# Mutations in a helical minibinder designed against GreA

Target sequence, from the bacterial transcription elongation factor GreA: MSNESNESNEIEQKKKKIKAELDKLKYEFKIELPKVIAEARAYGDLKENAEYHAARERQSFVQARIGQLGQQLAQLNDIDLSSLPADRVGYGSTVTVISRDTDDRVEFTFVSSNEVNPSEGKISLSSPVGLALQNKTVGDEVQVVIPTGKRTYYLEKLVTLHGNELEKKAE

Starting sequence of the 74-residue binder: RRRRRSRRERLRELRERIIEFLIDFFGADEQNAEEVLESEEGRERLREFIRRFFSGEGGREIAEMLEELFRALQ

Backbone model:
């Protein structure tokens, strides 16, 4: 086995997780939800109303999720690892930054805009935060504009999409 | 009938301000930002992320808005 296949395992693991979730959602969308909806319509007016609406809301959510995950999978299939920076912040990088004011740490991952979920620490590389950190590496300090001014953050840890892990602890 | 904002209207504005912040600062699209706020778990994770990222004064306003929204939804 070549070392290149080992370095791409993280991308393949992400694809595998996405494919598994897609399979579950597609089964729910195509098989389970139509049965639940049909059963809800067969029952009386009051029960059909509540269960029918809940099933329709789930159906809409599942359909949107299938679309979102499909786009993520297509993006992963199009990645050319040789064209991405191996030692700098870029698409798919996970970083740990430290506030120079408080020593608090936060970890987040740079994704495309359609994958952004701040509650999971996924933010856009093209956002103000992403632009400040783009092309930086461990040991760099960046200034990020926040609502009340600027804050300085130290880039302590970087994991690139290649699976390279870099770390330079702050003092 | 209309001399000041109702409690529900004020909470809707608060939610919209939080969504606008997520779009502007983190690059979320509107649907993803709304989905983050739909569940209690998503809101709690967002609260923790904001508290850690902004630390101190910079994040206080957003964290307070998020806490106010949480209490109103209980």
């Amino acid at each position: 086995m070549s070392n290149e296949s080992n370095e791409s395992n993280e991308i393949e693991q992400k694809k595998k997780k996405i494919k598994a979730e897609l399979d579950k959602l597609k089964y729910e969308f195509k098989i389970e939800l139509p049965k639940v909806i049909a059963e809800a319509r067969a029952y009386g007016d009051l029960k059909e109303n509540a269960e029918y609406h809940a099933a329709r809301e789930r159906q809409s959510f599942v359909q949107a999720r299938i679309g979102q995950l499909g786009q993520q999978l297509a993006q992963l299939n199009d990645i050319d690892l040789s064209s991405l920076p191996a030692d700098r912040v870029g698409y798919g990088s996970t970083v740990t930054v430290i506030s120079r004011d408080t020593d608090d740490r936060v970890e987040f991952t740079f994704v495309s805009s359609n994958e952004v979920n701040p509650s999971e620490g996924k933010i856009s590389l093209s956002s103000p935060v992403g632009l400040a950190l783009q092309n930086k590496t461990v040991g760099d300090e960046v200034q990020v504009v926040i609502p009340t001014g600027k804050r300085t953050y130290y880039l302590e840890k970087l994991v690139t999409l290649h699976g390279n892990e870099l770390e330079k602890k702050a003092e | 009938r209309r001399r000041r904002r109702s409690r529900r209207e004020r909470l809707r504005e608060l939610r919209e301000r939080i969504i606008e912040f997520l779009i502007d600062f983190f690059g979320a699209d509107e649907q993803n930002a709304e989905e983050v706020l739909e569940s209690e778990e998503g809101r709690e994770r967002l609260r923790e992320f904001i508290r850690r990222f902004f630390s101190g004064e910079g994040g206080r306003e957003i964290a307070e808005m998020l806490e106010e929204l949480f209490r109103a939804l209980q």

The site on the target includes strand residues such as V106, F108 and Y153, a short helical stretch at P128 and V129, and loops around T102, from V116 to S124 and from I146 to T148. The binder has four helices and meets this surface through the first three and the adjoining loops. All structures, and all judgments of whether binding rises, falls or holds, are computed rather than measured. Each candidate is made from the running best and compared with it.

## Helix 3 and its neighbours

The first candidate is R52Y, in helix 3, where the arginine lies against target V106. The predicted affinity class for R52Y is compromised, and the starting design stays. No reliable pose is found, though a rigid ring may suit this strand surface less well than a long, flexible side chain.

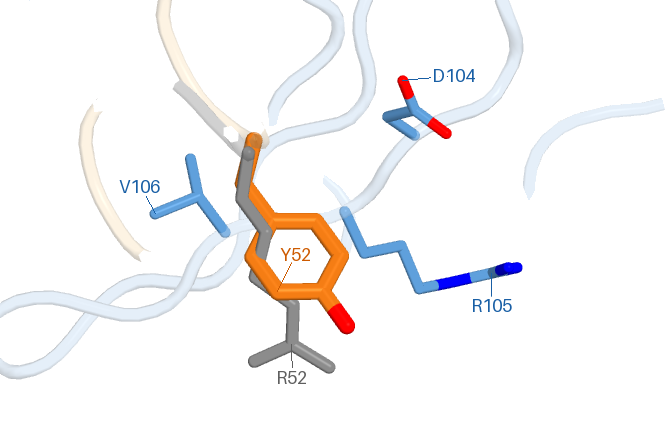
R52Y laid onto the earlier pose beside target D104, R105 and V106, with the old side chain gray, the new one orange and target residues blue. Throughout, dashed lines are the polar contacts of just the one model drawn; the discussion ignores those that don't recur across predictions.

The next candidate combines F26I, R52A and E57A. F26, in helix 1, rests on target P118 and I123 and shares a backbone hydrogen bond with S124. R52 meets target V106, and loop residue E57 grazes target R151. Computation places the combination far below the running best, and it is dropped. The pose is uncertain. Shrinking two side chains that cover nonpolar surface is a plausible cause, but their effects cannot be separated.

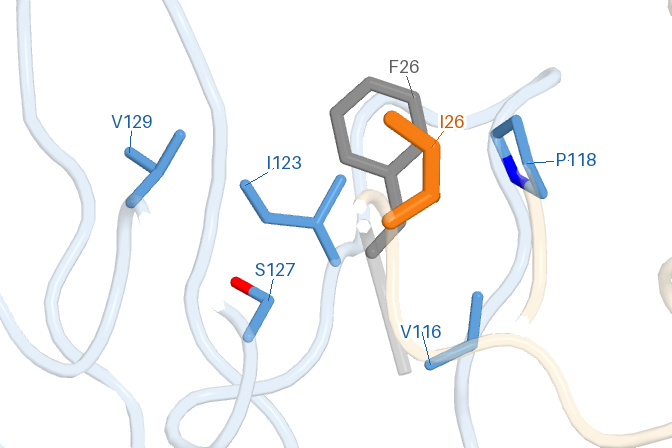
F26I with target V116, P118, I123, S127 and V129.

A63L changes a helix 4 alanine that has no lasting contact with the target. Carrying A63L, the binder is predicted to be improved in binding, and it becomes the running best. The leucine also stays clear of the target, while binder F49 gains a contact with target I123. The benefit may be indirect, with a larger nonpolar side chain steadying the helical bundle.

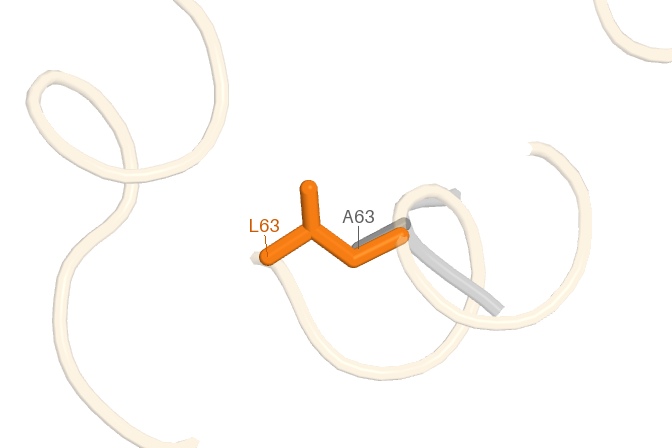
A63L, with no target residue close enough to draw.

L46K replaces a helix 3 leucine that sits against target P118. The L46K variant is predicted to lose much of its affinity and is discarded. It has no dependable pose. A proline ring offers a nonpolar face, and a charged amine beside it would probably give up water without finding a partner.

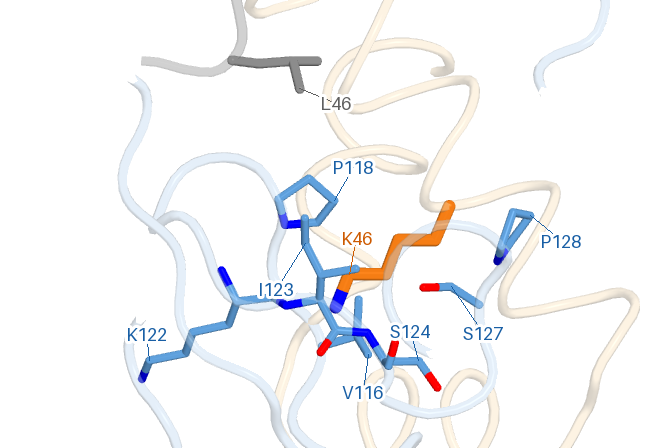
L46K laid onto the earlier pose, near target V116, P118, K122 and I123.

F53L alters the end of helix 3, where the phenylalanine covers target V106, F108 and V129 and its backbone hydrogen-bonds to Y153. Edited in this way, the binder is expected to bind more strongly, and F53L is carried forward. The leucine keeps the hydrogen bond and leans on Y153, although the other three contacts drop out of this model. A smaller side chain that is still hydrophobic may settle more easily against the strands.

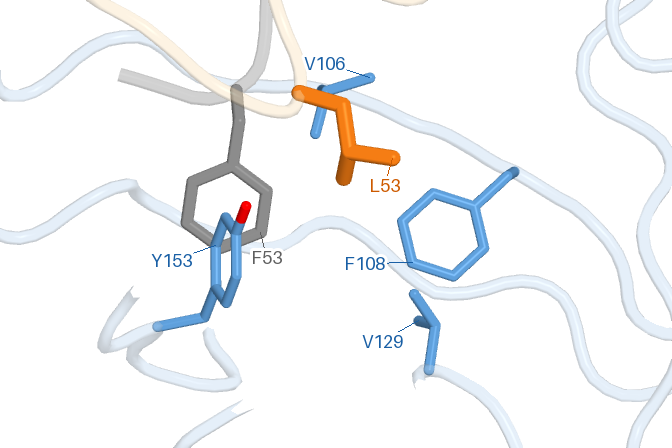
F53L with target V106, F108, V129 and Y153.

## Helices 1 and 2 and the flanking loops

V36A, S55N and G58F come together. V36, in helix 2, touches target N117. Loop residue S55 hydrogen-bonds to target T102 and D104 and, through its backbone, to R151, while the backbone of G58 in helix 4 bonds to target T148. Once all three are in place, the modelled binder holds the target more loosely, so none is kept. A36 only brushes target N117 to S119, N55 loses the D104 bond, and F58 trades its hydrogen bond for contact with I146, P147 and T148. The added surface may not repay the lost contacts.

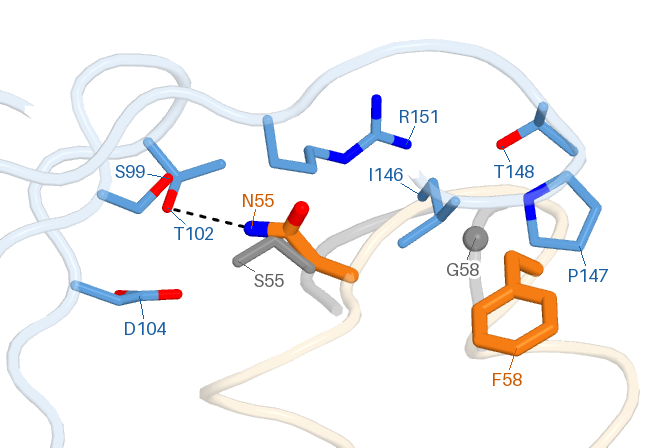
S55N and G58F, with the old binder laid onto the new pose, near target T102, D104, I146, P147, T148 and R151.

F25W enlarges a helix 1 ring that contacts target P128, V129, V144 and I146. The predicted affinity class for F25W is improved, making this the running best. The tryptophan retains P128 and I146 and exchanges V129 and V144 for V145 and P147. Binder F54 also reaches target P147, and S55 gains a hydrogen bond to target S99, though G58 loses its bond to T148. The broad indole probably spans this nonpolar patch better than a phenyl ring.

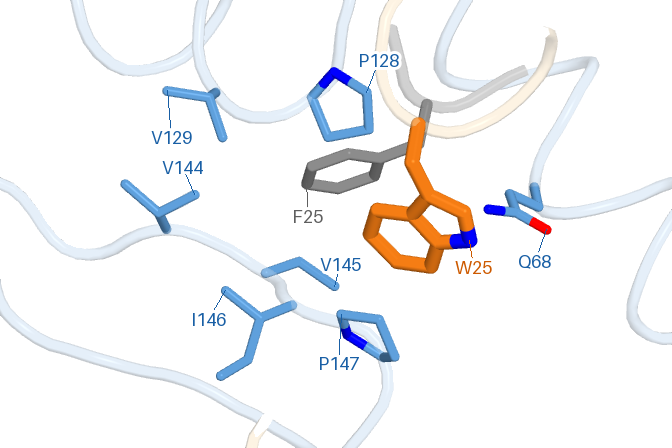
F25W with target P128, V129 and V144 to P147.

V36I adds one carbon to the helix 2 side chain facing target N117. Computation ranks V36I far below the running best, and it is set aside. The isoleucine still meets N117, and binder D29 gains a backbone bond with target S113. Elsewhere, R52 leaves target V106 and S55 loses contacts with target S99 and D104. The binder may have shifted, but the local contacts do not explain so large a fall.

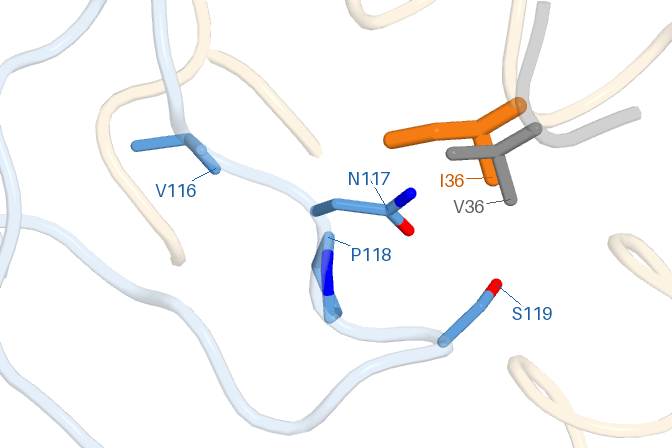
V36I with target V116, N117, P118 and S119.

E20Q, I23L and W25Y all lie in helix 1. E20 and I23 do not engage the target, whereas W25 covers its P128, V145, I146 and P147. With these mutations, the binder is predicted to be impaired in binding, and the running best stands. Q20 and L23 remain out of contact, Y25 misses V145, and binder S55 loses hydrogen bonds to target S99 and R151. The smaller ring is a likely contributor, though it is not tested alone.

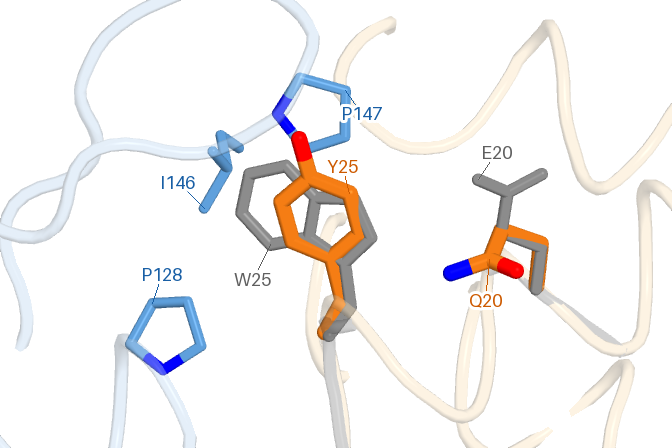
W25Y and E20Q, with the old binder laid onto the new pose, near target P128, I146 and P147.

W25G removes the side chain from that same patch. The W25G variant suffers a large predicted loss of affinity and is rejected. Glycine only skims target S127 and P128, while binder L53, F54 and S55 lose contacts with target F108, P147 and S99, respectively. The ring appears to both cover nonpolar surface and help seat its neighbours, and glycine may also weaken the helix.

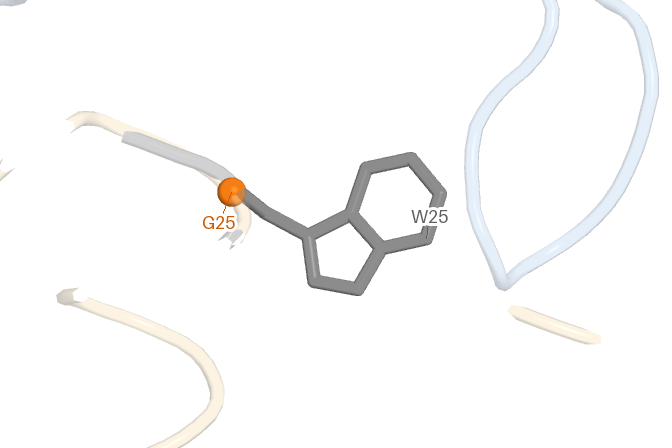
W25G, with the old binder laid onto the new pose and no target residue close enough to draw.

S6T lies early in helix 1, where the serine makes no persistent target contact. With this mutation, the binder is expected to bind about as strongly as before, and S6 is retained. Threonine makes no contact either, consistent with a conservative change outside the interface.

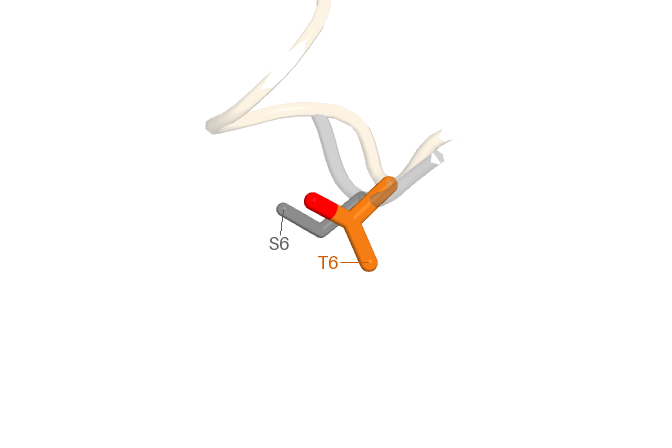
S6T, with the old binder laid onto the new pose and no target residue in range.

## The rim and centre of the interface

The next candidate carries D29P, R47L and F70M. D29, in the loop before helix 2, lightly touches target S113 and N114, while R47 in helix 3 and F70 in helix 4 have no regular target partner. Once these are introduced, the binder is predicted to bind more tightly, and all three enter the running best. P29 rests against S113, and L47 and M70 stay off the target. Binder S55 swaps a hydrogen bond with target S99 for one with D104. Proline may stiffen the loop, but the gain cannot be assigned to one mutation.

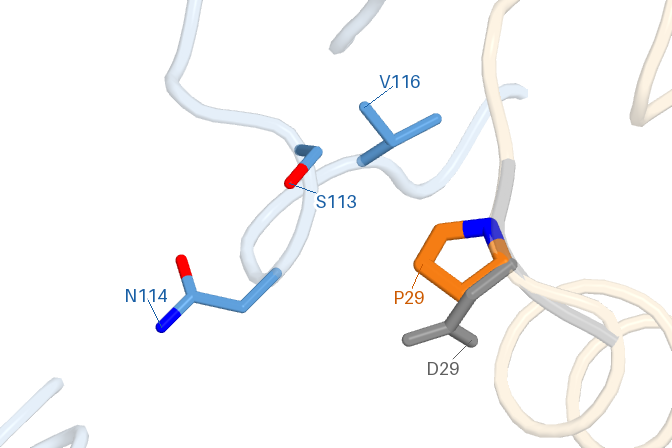
D29P, with the old binder laid onto the new pose, beside target S113, N114 and V116.

L53K changes the helix 3 leucine, which in the running best contacts target V106 and F108 and keeps its backbone bond to Y153. The predicted affinity class for L53K is severely compromised, so leucine stays. No trustworthy pose emerges. A patch that accepts phenylalanine and prefers leucine probably cannot accommodate a buried charge.

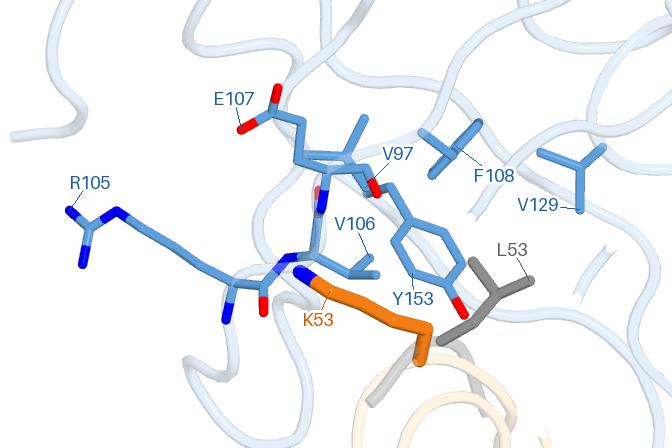
L53K laid onto the earlier pose, near target V106, F108, V129 and Y153.

R3E, V36I and G59A are combined next. Of the old residues, only V36 engages the target, at N117; R3 is in helix 1 and G59 in helix 4. Computation puts this candidate about level with the running best, which is unchanged. E3 and A59 make no target contact. I36 adds target S119, while binder R45 and L46 lose their contacts with it and S55 no longer rests on target D104. The earlier penalty for V36I does not recur, suggesting that it depends on the surrounding sequence.

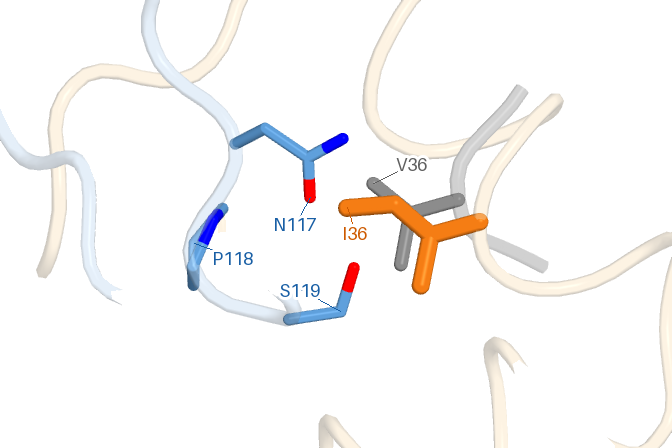
V36I with target N117, P118 and S119.

Another candidate joins F21L, N32R and L46A. F21, in helix 1, lies against target P147. N32, in helix 2, hydrogen-bonds to the target backbone at N114 and V116, and L46 touches target P118 and S119. Carrying these, the binder is predicted to be greatly impaired in binding, and they are dropped. L21 loses P147, R32 keeps only the V116 bond, and A46 scarcely reaches S119. Contacts shift elsewhere too, with both gains and losses. Weakening three separate attachment points probably explains the result, with the share of each unknown.

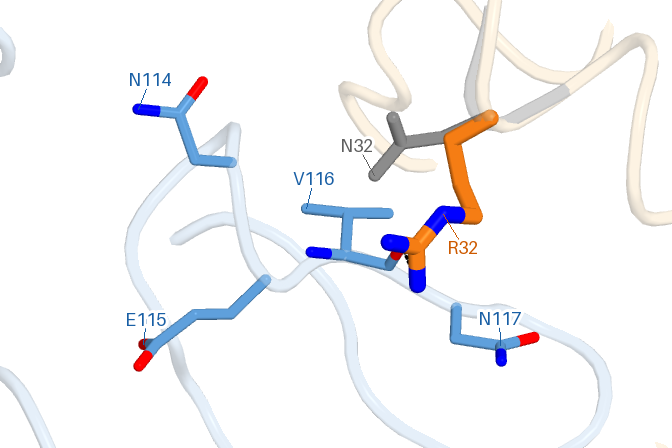
N32R, with the old binder laid onto the new pose, beside target N114, E115, V116 and N117.

E35I and V36I, in helix 2, are paired with the loop mutation G56R. E35 has no stable target contact, V36 meets target N117, and G56 grazes target T102. This variant roughly keeps its predicted affinity and is not adopted. I35 and R56 do not engage the target. I36 again adds S119 and binder L53 gains target Y153, but S55 loses hydrogen bonds to target T102 and D104. The gains and losses may cancel.

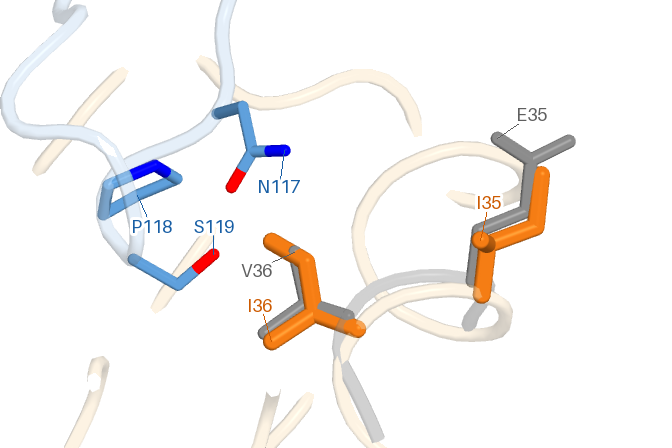
V36I and E35I, with the old binder laid onto the new pose, near target N117, P118 and S119.

## The whole interface

The best design overall carries F25W, D29P, R47L, F53L, A63L and F70M. Its interface is modelled with confidence, and it is predicted to bind far better than the starting design.

Final sequence: RRRRRSRRERLRELRERIIEFLIDWFGAPEQNAEEVLESEEGRERLLEFIRRLFSGEGGREILEMLEELMRALQ

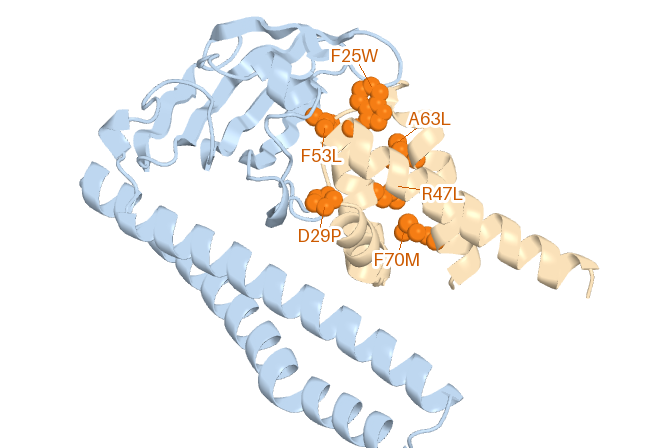
The final complex, with the target pale blue, the binder pale orange and the side chains that differ from the start shown as orange spheres.

The predictions favor a binder that covers three nonpolar patches. Target P128 and V145 to P147 suit a large aromatic at binder position 25, with tryptophan the best tried, flanked by F21 and F54. Target V106 and F108 suit leucine at 53, alongside F49 and the long side chain of R52. Target P118 and I123 are covered by F26 and F49, with L46 also on P118.

Around these patches, the favored design keeps small polar side chains: N32 for the target backbone at N114 and V116, and S55 for target T102, D104 and R151. Support for these, and for F21, F26 and P29, comes from modelled contacts and combined mutations. Leucine at 63 helps the prediction without touching the target. The clearest changes to avoid are lysine at 46 or 53, glycine at 25 and tyrosine at 52. Valine is the safer choice at 36, where isoleucine appears only in candidates predicted to be level or much weaker.